# Side-chain swaps in a minibinder for an rRNA methyltransferase domain

The target is a bacterial protein containing the RNA-binding PUA-like domain of rRNA small subunit methyltransferase F.

Target sequence: MAGEDDRRQVFSRVERRFGISESVFDDYLLFKRKRSWWLLRNTPLLQSASRFKVAGIGLRAFQQVGKYVKPSTRMIQMFGHLATKASVEMDEVQLHKLVGGDPVNAELDMEDGYVILSFEGYILGLGLLIDGRIHSQIPRKELSFS

Starting binder: NPPLLDEKELEENEPELIELLRAVAPGPGLMELEQLYKNKDGKEKSVTYTIEVDEDRKIIKIKKKINN

Backbone model:
């Protein structure tokens, strides 16, 4: 189970980039395995289910990728609606380019890094902003279903 | 390849496990849960459950892998 410093580092970086409050995660345990962080709901059943002696893991929510904390698609689907920053609404032309595997030019007033992609108010998944271009981080098989 | 478990059979035989898995799931999707136990020789072993849950935290798929 991740310590207090690890929780603060991960969740403060998430709050700084996406505006998702650290307090959103108060009901979750955070577990670190190698370069990934996992979420598990904190429930009294963990203590009362002593014969199962849970070591954790849960849902993989973040991965350290170089200097970035990369959210997983599941994390974005669960918490992305709470984001106040780094959310980018796609139009139809941009979505078509992303589905085709092409980066999308973007005039964004934000630092390079991960962004949340949406279309018509629905969260698509994760993108990566580098040098004024957004590259899809959505698994290709999910993009090919229109 | 870990075999798929029948959720209905598991609920009947291991209701405490199913209740725990539903309670700890953060939301819909795939998750893993590692359970530690000691075998007859006192050696610590683990079981990994790979679970897919729906929006109501109902288990759609569950696989069990015994680790060494």
């Amino acid at each position: 189970m991740a310590g207090e410093d690890d929780r603060r580092q991960v969740f403060s970086r998430v709050e700084r980039r996406f505006g998702i409050s650290e307090s959103v995660f108060d009901d979750y345990l955070l577990f670190k395995r190698k370069r990934s962080w996992w979420l598990l709901r904190n429930t009294p059943l963990l203590q009362s289910a002593s014969r199962f002696k849970v070591a954790g893991i849960g849902l993989r929510a973040f991965q350290q990728v170089g200097k970035y904390v990369k959210p997983s698609t599941r994390m974005i689907q669960m918490f992305g609606h709470l984001a106040t920053k780094a959310s980018v609404e796609m139009d139809e032309v941009q979505l078509h380019k992303l589905v085709g595997g092409d980066p999308v030019n973007a005039e964004l007033d934000m630092e390079d890094g991960y962004v949340i992609l949406s279309f018509e108010g629905y969260i698509l998944g994760l993108g990566l902003l580098i040098d004024g271009r957004i590259h899809s981080q959505i698994p290709r098989k999910e993009l090919s279903f229109s | 390849n870990p075999p798929l478990l029948d959720e209905k059979e598991l609920e009947e035989n291991e209701p405490e496990l199913i209740e725990l898995l539903r309670a700890v799931a953060p939301g819909p999707g795939l998750m893993e849960l590692e359970q530690l136990y000691k075998n007859k020789d006192g050696k610590e072993k683990s079981v990994t459950y790979t679970i897919e849950v729906d929006e109501d935290r109902k288990i759609i798929k569950i696989k069990k892998k015994i680790n060494n």

All structures and outcomes here come from computed models of the interface, not from measurements.

## Trial 1: L20H and A25P

Binder L20 rests against target L45, L46, A49 and F52, while binder A25 grazes target R41. How do these swaps compare with the reference, the best design so far?

Result: The variant ranks worse than the starting binder and has no reliable pose. Polar histidine may suit this hydrophobic patch poorly, but the proline could also be responsible.

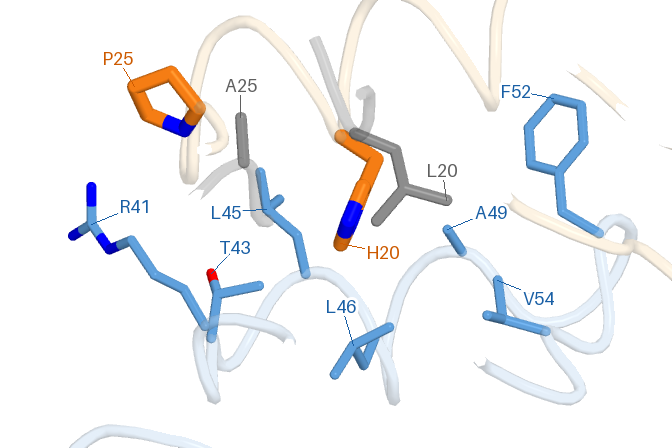
L20H and A25P laid onto the reference pose near target R41, L45, L46 and F52, with old side chains gray, new ones orange and target residues blue. In every panel, a dashed line is a polar contact in that particular model; a bond that most other predictions lack is treated as absent in the text.

## Trial 2: A23I

A23, on the binder's helix, touches target T43. What does a larger side chain do here?

Result: Predicted affinity falls, and the model cannot place the binder confidently. Branched isoleucine may crowd a spot that fits alanine.

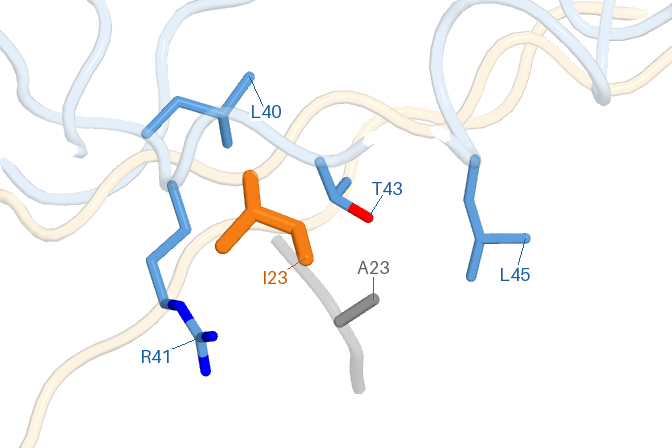
A23I laid onto the reference pose near target T43 and L45.

## Trial 3: E32Y

E32, on the binder's strand, lies against target W38 and forms a backbone hydrogen bond with target G58. How does tyrosine fare?

Result: Predicted affinity is higher, and E32Y joins the reference. Both contacts persist, so they leave the gain unexplained, though an aromatic ring may sit well against W38.

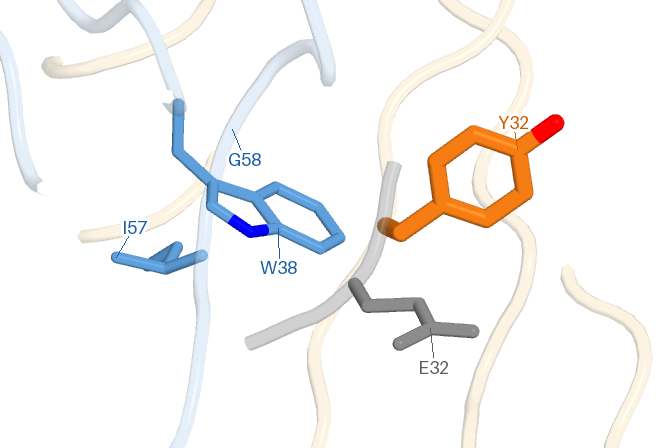
E32Y beside target W38, I57 and G58.

## Trial 4: Y32T and L33I

Binder Y32 touches target W38, and binder L33 meets target V54 and I57. What happens when both branch close to the backbone?

Result: The design ranks worse. T32 trades W38 for I57, and I33 only skims the target. Looser packing at either position could be the cause.

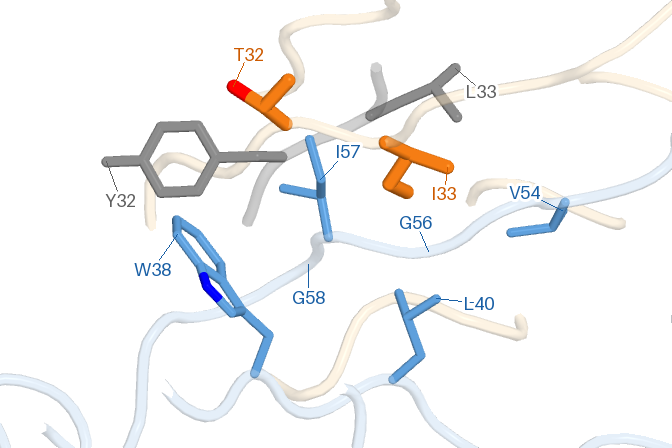
Y32T and L33I near target W38, V54 and I57.

## Trial 5: E34R

Binder E34 forms a salt bridge with target R33 and backbone hydrogen bonds with target A55 and G56. What does reversing its charge do?

Result: Predicted affinity is lower. The backbone bonds survive but the bridge is gone, and placing a positive charge near R33 probably adds repulsion.

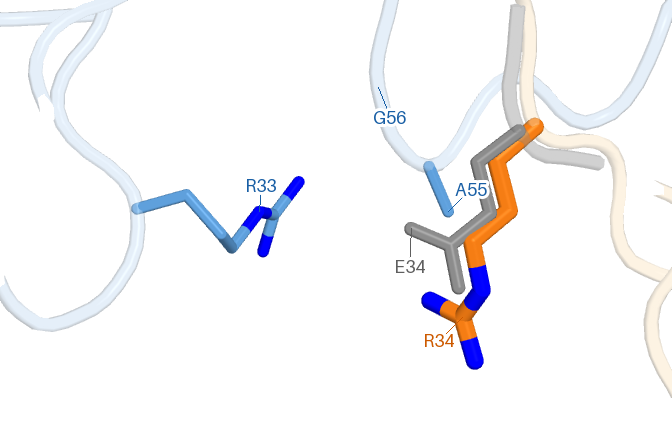
E34R near target R33, A55 and G56.

## Trial 6: L36F

Binder L36 touches target A55 and bonds through its backbone to target K53. Does an aromatic ring change anything?

Result: Predicted affinity holds about level, so L36 stays. F36 keeps both contacts and also leans on K53, suggesting there is room here but little to gain from filling it.

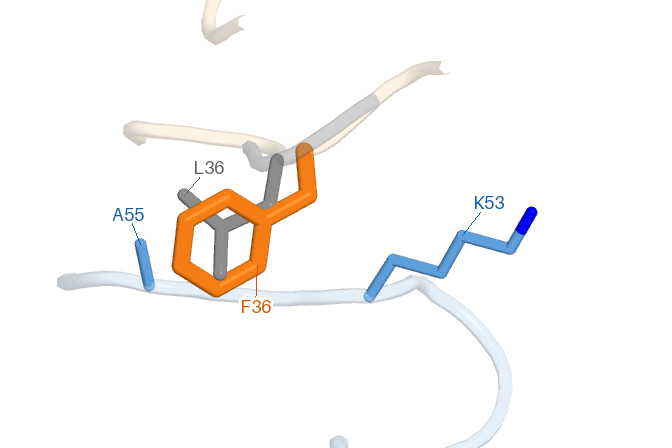
L36F beside target K53 and A55.

## Trial 7: L20A and L36Q

Binder L20 now contacts target L45, L46, A49 and I57, while binder L36 lies by target K53 and A55. What follows from shrinking one and making the other polar?

Result: Predicted affinity falls steeply, and no dependable pose emerges. Both swaps remove hydrophobic surface, a plausible cause, but their shares cannot be separated.

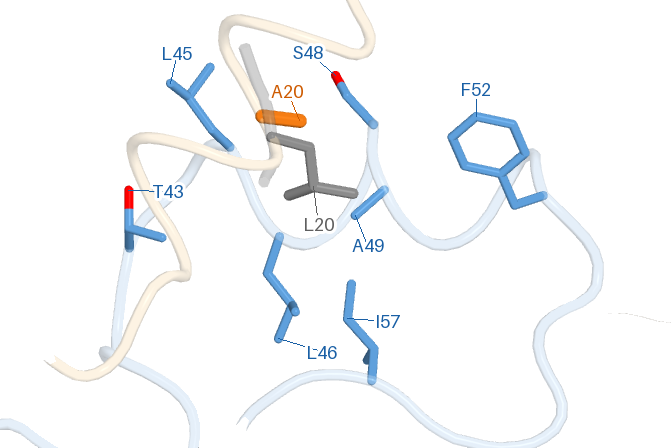
L20A near target L45, L46, A49 and I57.

## Trial 8: V24W and Y32N

Binder V24 nestles among target L40, L46 and I57, with a backbone bond to target R41. Binder Y32 lies on target W38. How does this pair of swaps rank?

Result: It ranks far worse, with the binder's placement uncertain. Tryptophan may overfill the space that holds valine, and losing the tyrosine ring could contribute.

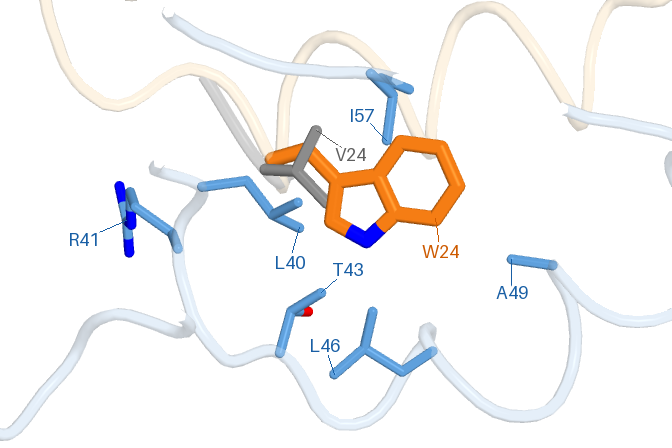
V24W among target L40, L46 and I57.

## Trial 9: L20V and E34Y

Binder L20 spans the target patch around L46, and binder E34 pairs with target R33. What comes of a shorter side chain at one site and a ring at the other?

Result: The ranking is about unchanged, and neither swap is kept. V20 retains only target A49, while Y34 gives up the salt bridge but reaches target W38. Binder P2 also picks up target R51 to K53, so gains and losses may cancel.

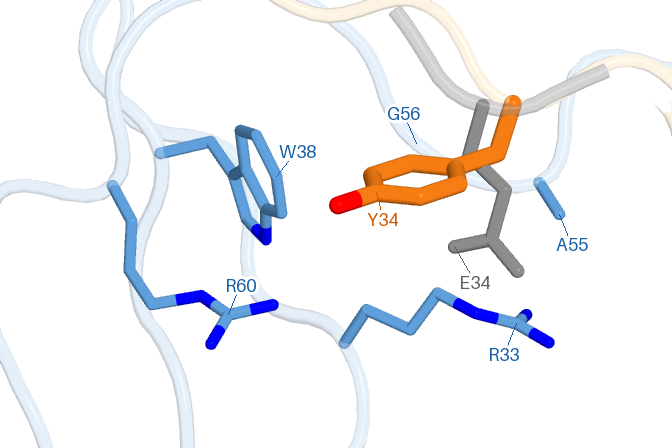
E34Y near target R33, W38 and A55.

## Trial 10: Y32W

Binder Y32 sits against target W38, its backbone bonded to target G58. How does a larger ring compare?

Result: Predicted affinity falls. W32 keeps those contacts and adds target R33 and G56. The contacts do not explain the drop, and touching more of the target is no guarantee of a better rank.

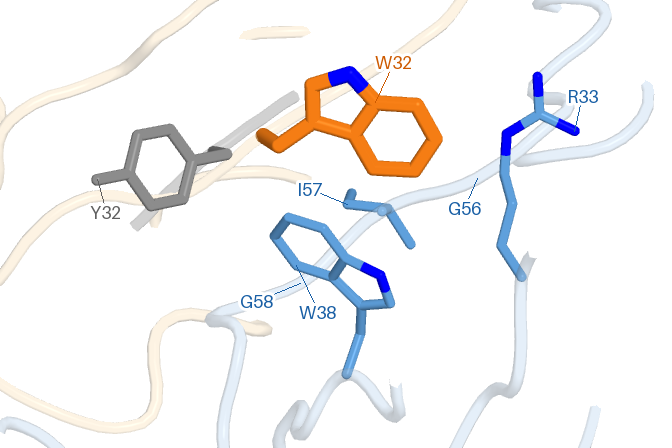
Y32W near target R33, W38 and G56.

## Trial 11: M31Y

M31, on the binder's strand, lies over target G58. What does tyrosine do in its place?

Result: The variant ranks worse. Y31 touches target L59 instead, and binder P26 loses a hydrogen bond to target Y28. A rigid ring may fit this surface less well than flexible methionine.

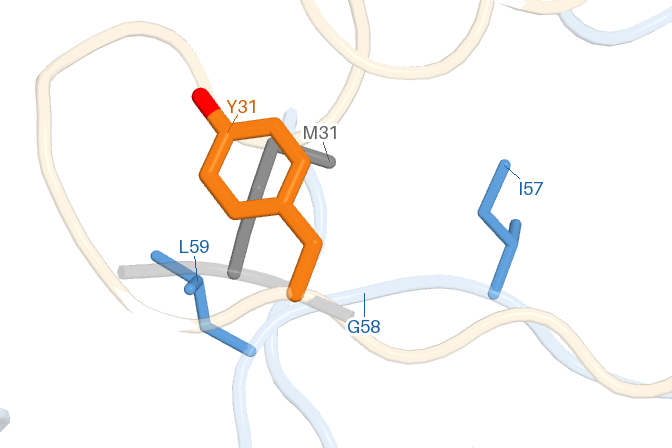
M31Y beside target G58 and L59.

## Trial 12: L30V

Binder L30 only brushes target L59 and R74. Does shortening it matter?

Result: Predicted affinity scarcely moves, and L30 is retained. V30 settles against R74, but this position seems to accept either aliphatic side chain.

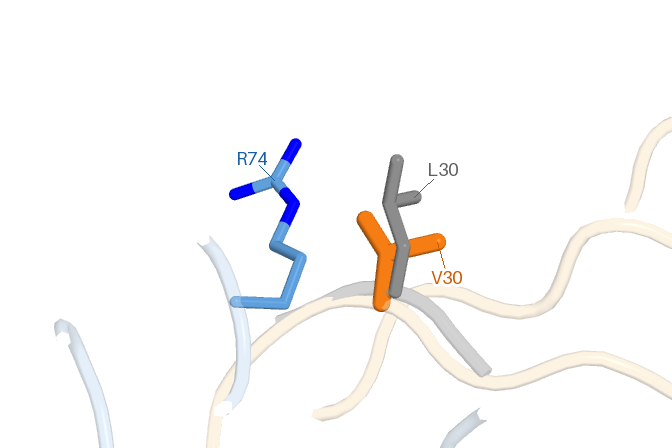
L30V beside target R74.

## Trial 13: Q35E

Binder Q35 hydrogen-bonds to the backbone of target F52. What is the effect of replacing its amide with an acid?

Result: Predicted affinity is far lower, and the pose becomes unreliable. Glutamate cannot donate a side-chain hydrogen bond. However, trial 9 loses that bond with no net penalty, so a negative charge near backbone oxygens may be the larger problem.

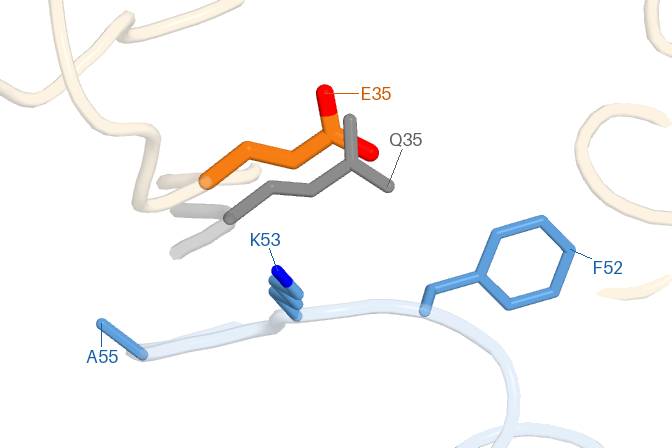
Q35E near target F52 and K53.

## Trial 14: V24D

Binder V24 is flanked by target L40, L46 and I57. How does aspartate, similar in size but charged, fare there?

Result: The design ranks far worse and finds no convincing pose. Burying a charge among hydrophobic side chains is the likely cost.

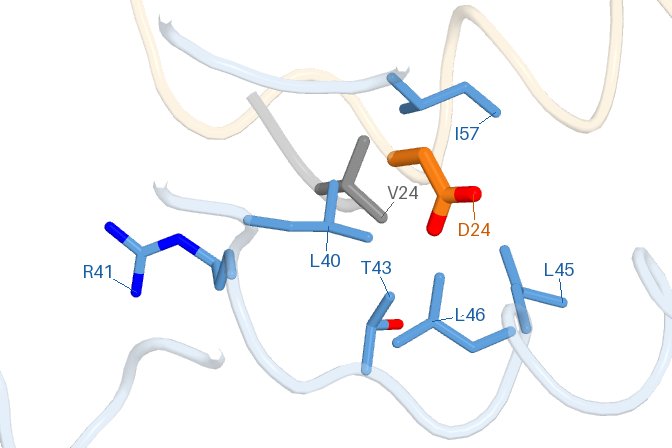
V24D among target L40, L46 and I57.

## Trial 15: N13F

N13, on the binder's helix, makes no consistent contact with the target. Does a swap here register?

Result: Predicted affinity rises, and N13F enters the reference. F13 also lacks a steady contact in this model, but binder E14 gains a salt bridge with target R51 and touches target F52. The effect may be indirect, through the seating of the helix.

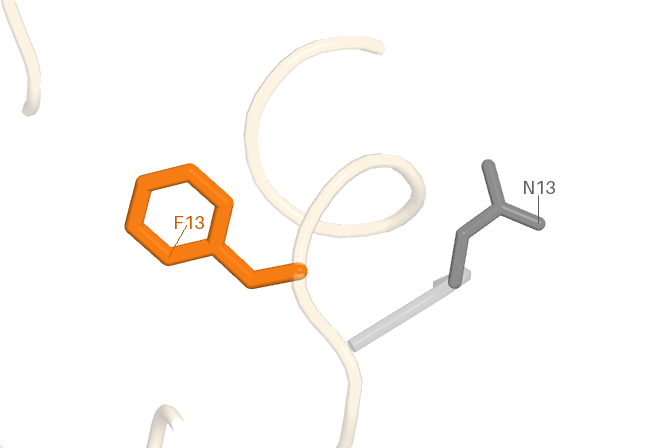
N13F, with the old binder laid onto the new pose and no target residue close enough to draw.

## Trial 16: Y32D and R57G

Binder Y32 contacts target W38 and G58, while binder R57, in a loop, presses close to the like-charged target R41. What do these swaps do together?

Result: Predicted affinity is higher, and both are carried forward. D32 keeps the old contacts and adds a salt bridge with target R74, while G57 removes the repulsion with R41. Binder P2 also gains target contacts as binder E14 loses its own. Better charge matching is a likely reason, though neither swap is tested alone.

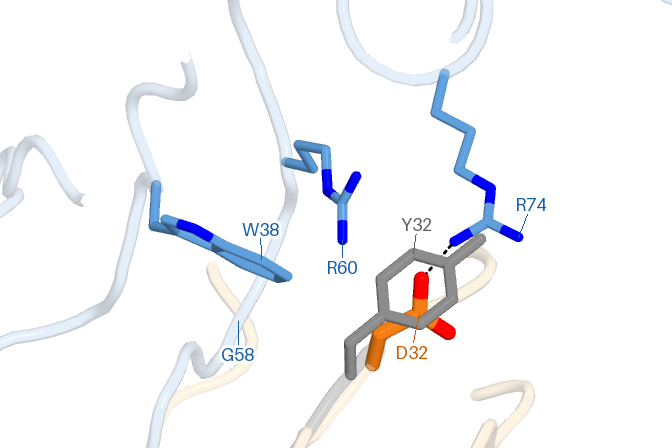
Y32D near target W38, R60 and R74.

## Trial 17: L21R and E34L

Binder L21 lightly contacts target I57 and G58, and the backbone of binder E34 bonds to target A55 and G56. What happens with arginine and leucine in their places?

Result: Predicted affinity falls sharply. R21 only grazes I57, L34 loses the G56 bond, and binder P26 slips off target L39 and L40. Either swap could be disturbing the fit.

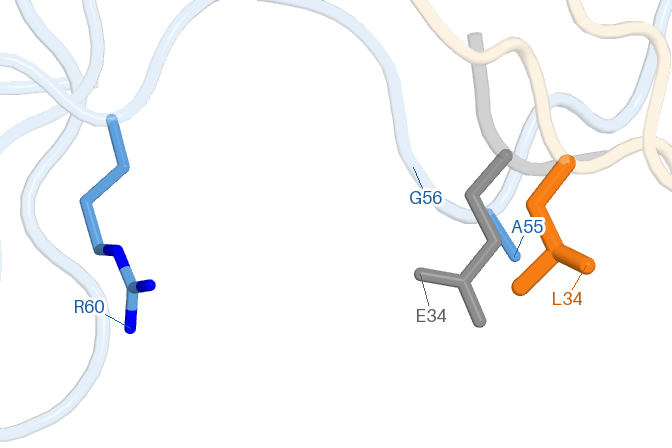
E34L near target A55, G56 and R60.

## The final design

The best design comes from trial 16 and differs from the start by N13F, E32D and R57G. It ranks far better than the start, with a confidently predicted interface in which binder F13 does touch target F52.

Final binder: NPPLLDEKELEEFEPELIELLRAVAPGPGLMDLEQLYKNKDGKEKSVTYTIEVDEDGKIIKIKKKINN

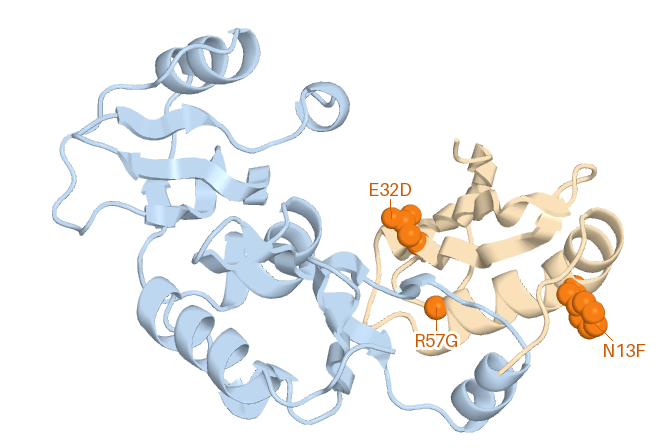
The whole final complex, with the target pale blue, the binder pale orange and side chains that differ from the start as orange spheres.

## What this target wants

The predictions favor a binder helix that covers the target's hydrophobic patch. Binder L20 and V24 supply compact nonpolar side chains for target L40, L45, L46, A49 and I57, with a small alanine alongside at binder position 23. Binder F13 and L17 meet target F52, and binder P26 lies among target Y28, L59 and M78.

They also favor a binder strand whose positions 32, 34 and 36 make backbone bonds with target G58, G56, A55 and K53. Methionine suits binder position 31, leucine 33 and glutamine 35, while positions 30 and 36 tolerate modest hydrophobic changes. Acids complement the target's arginines, with binder E16 pairing with R51 and binder D32 with R74.

The models argue against a charge at binder position 24, an acid at 35, and extra bulk at 23, 31 or, in the form of tryptophan, 32. Positive charge near target R33, and probably near target R41, is also best avoided.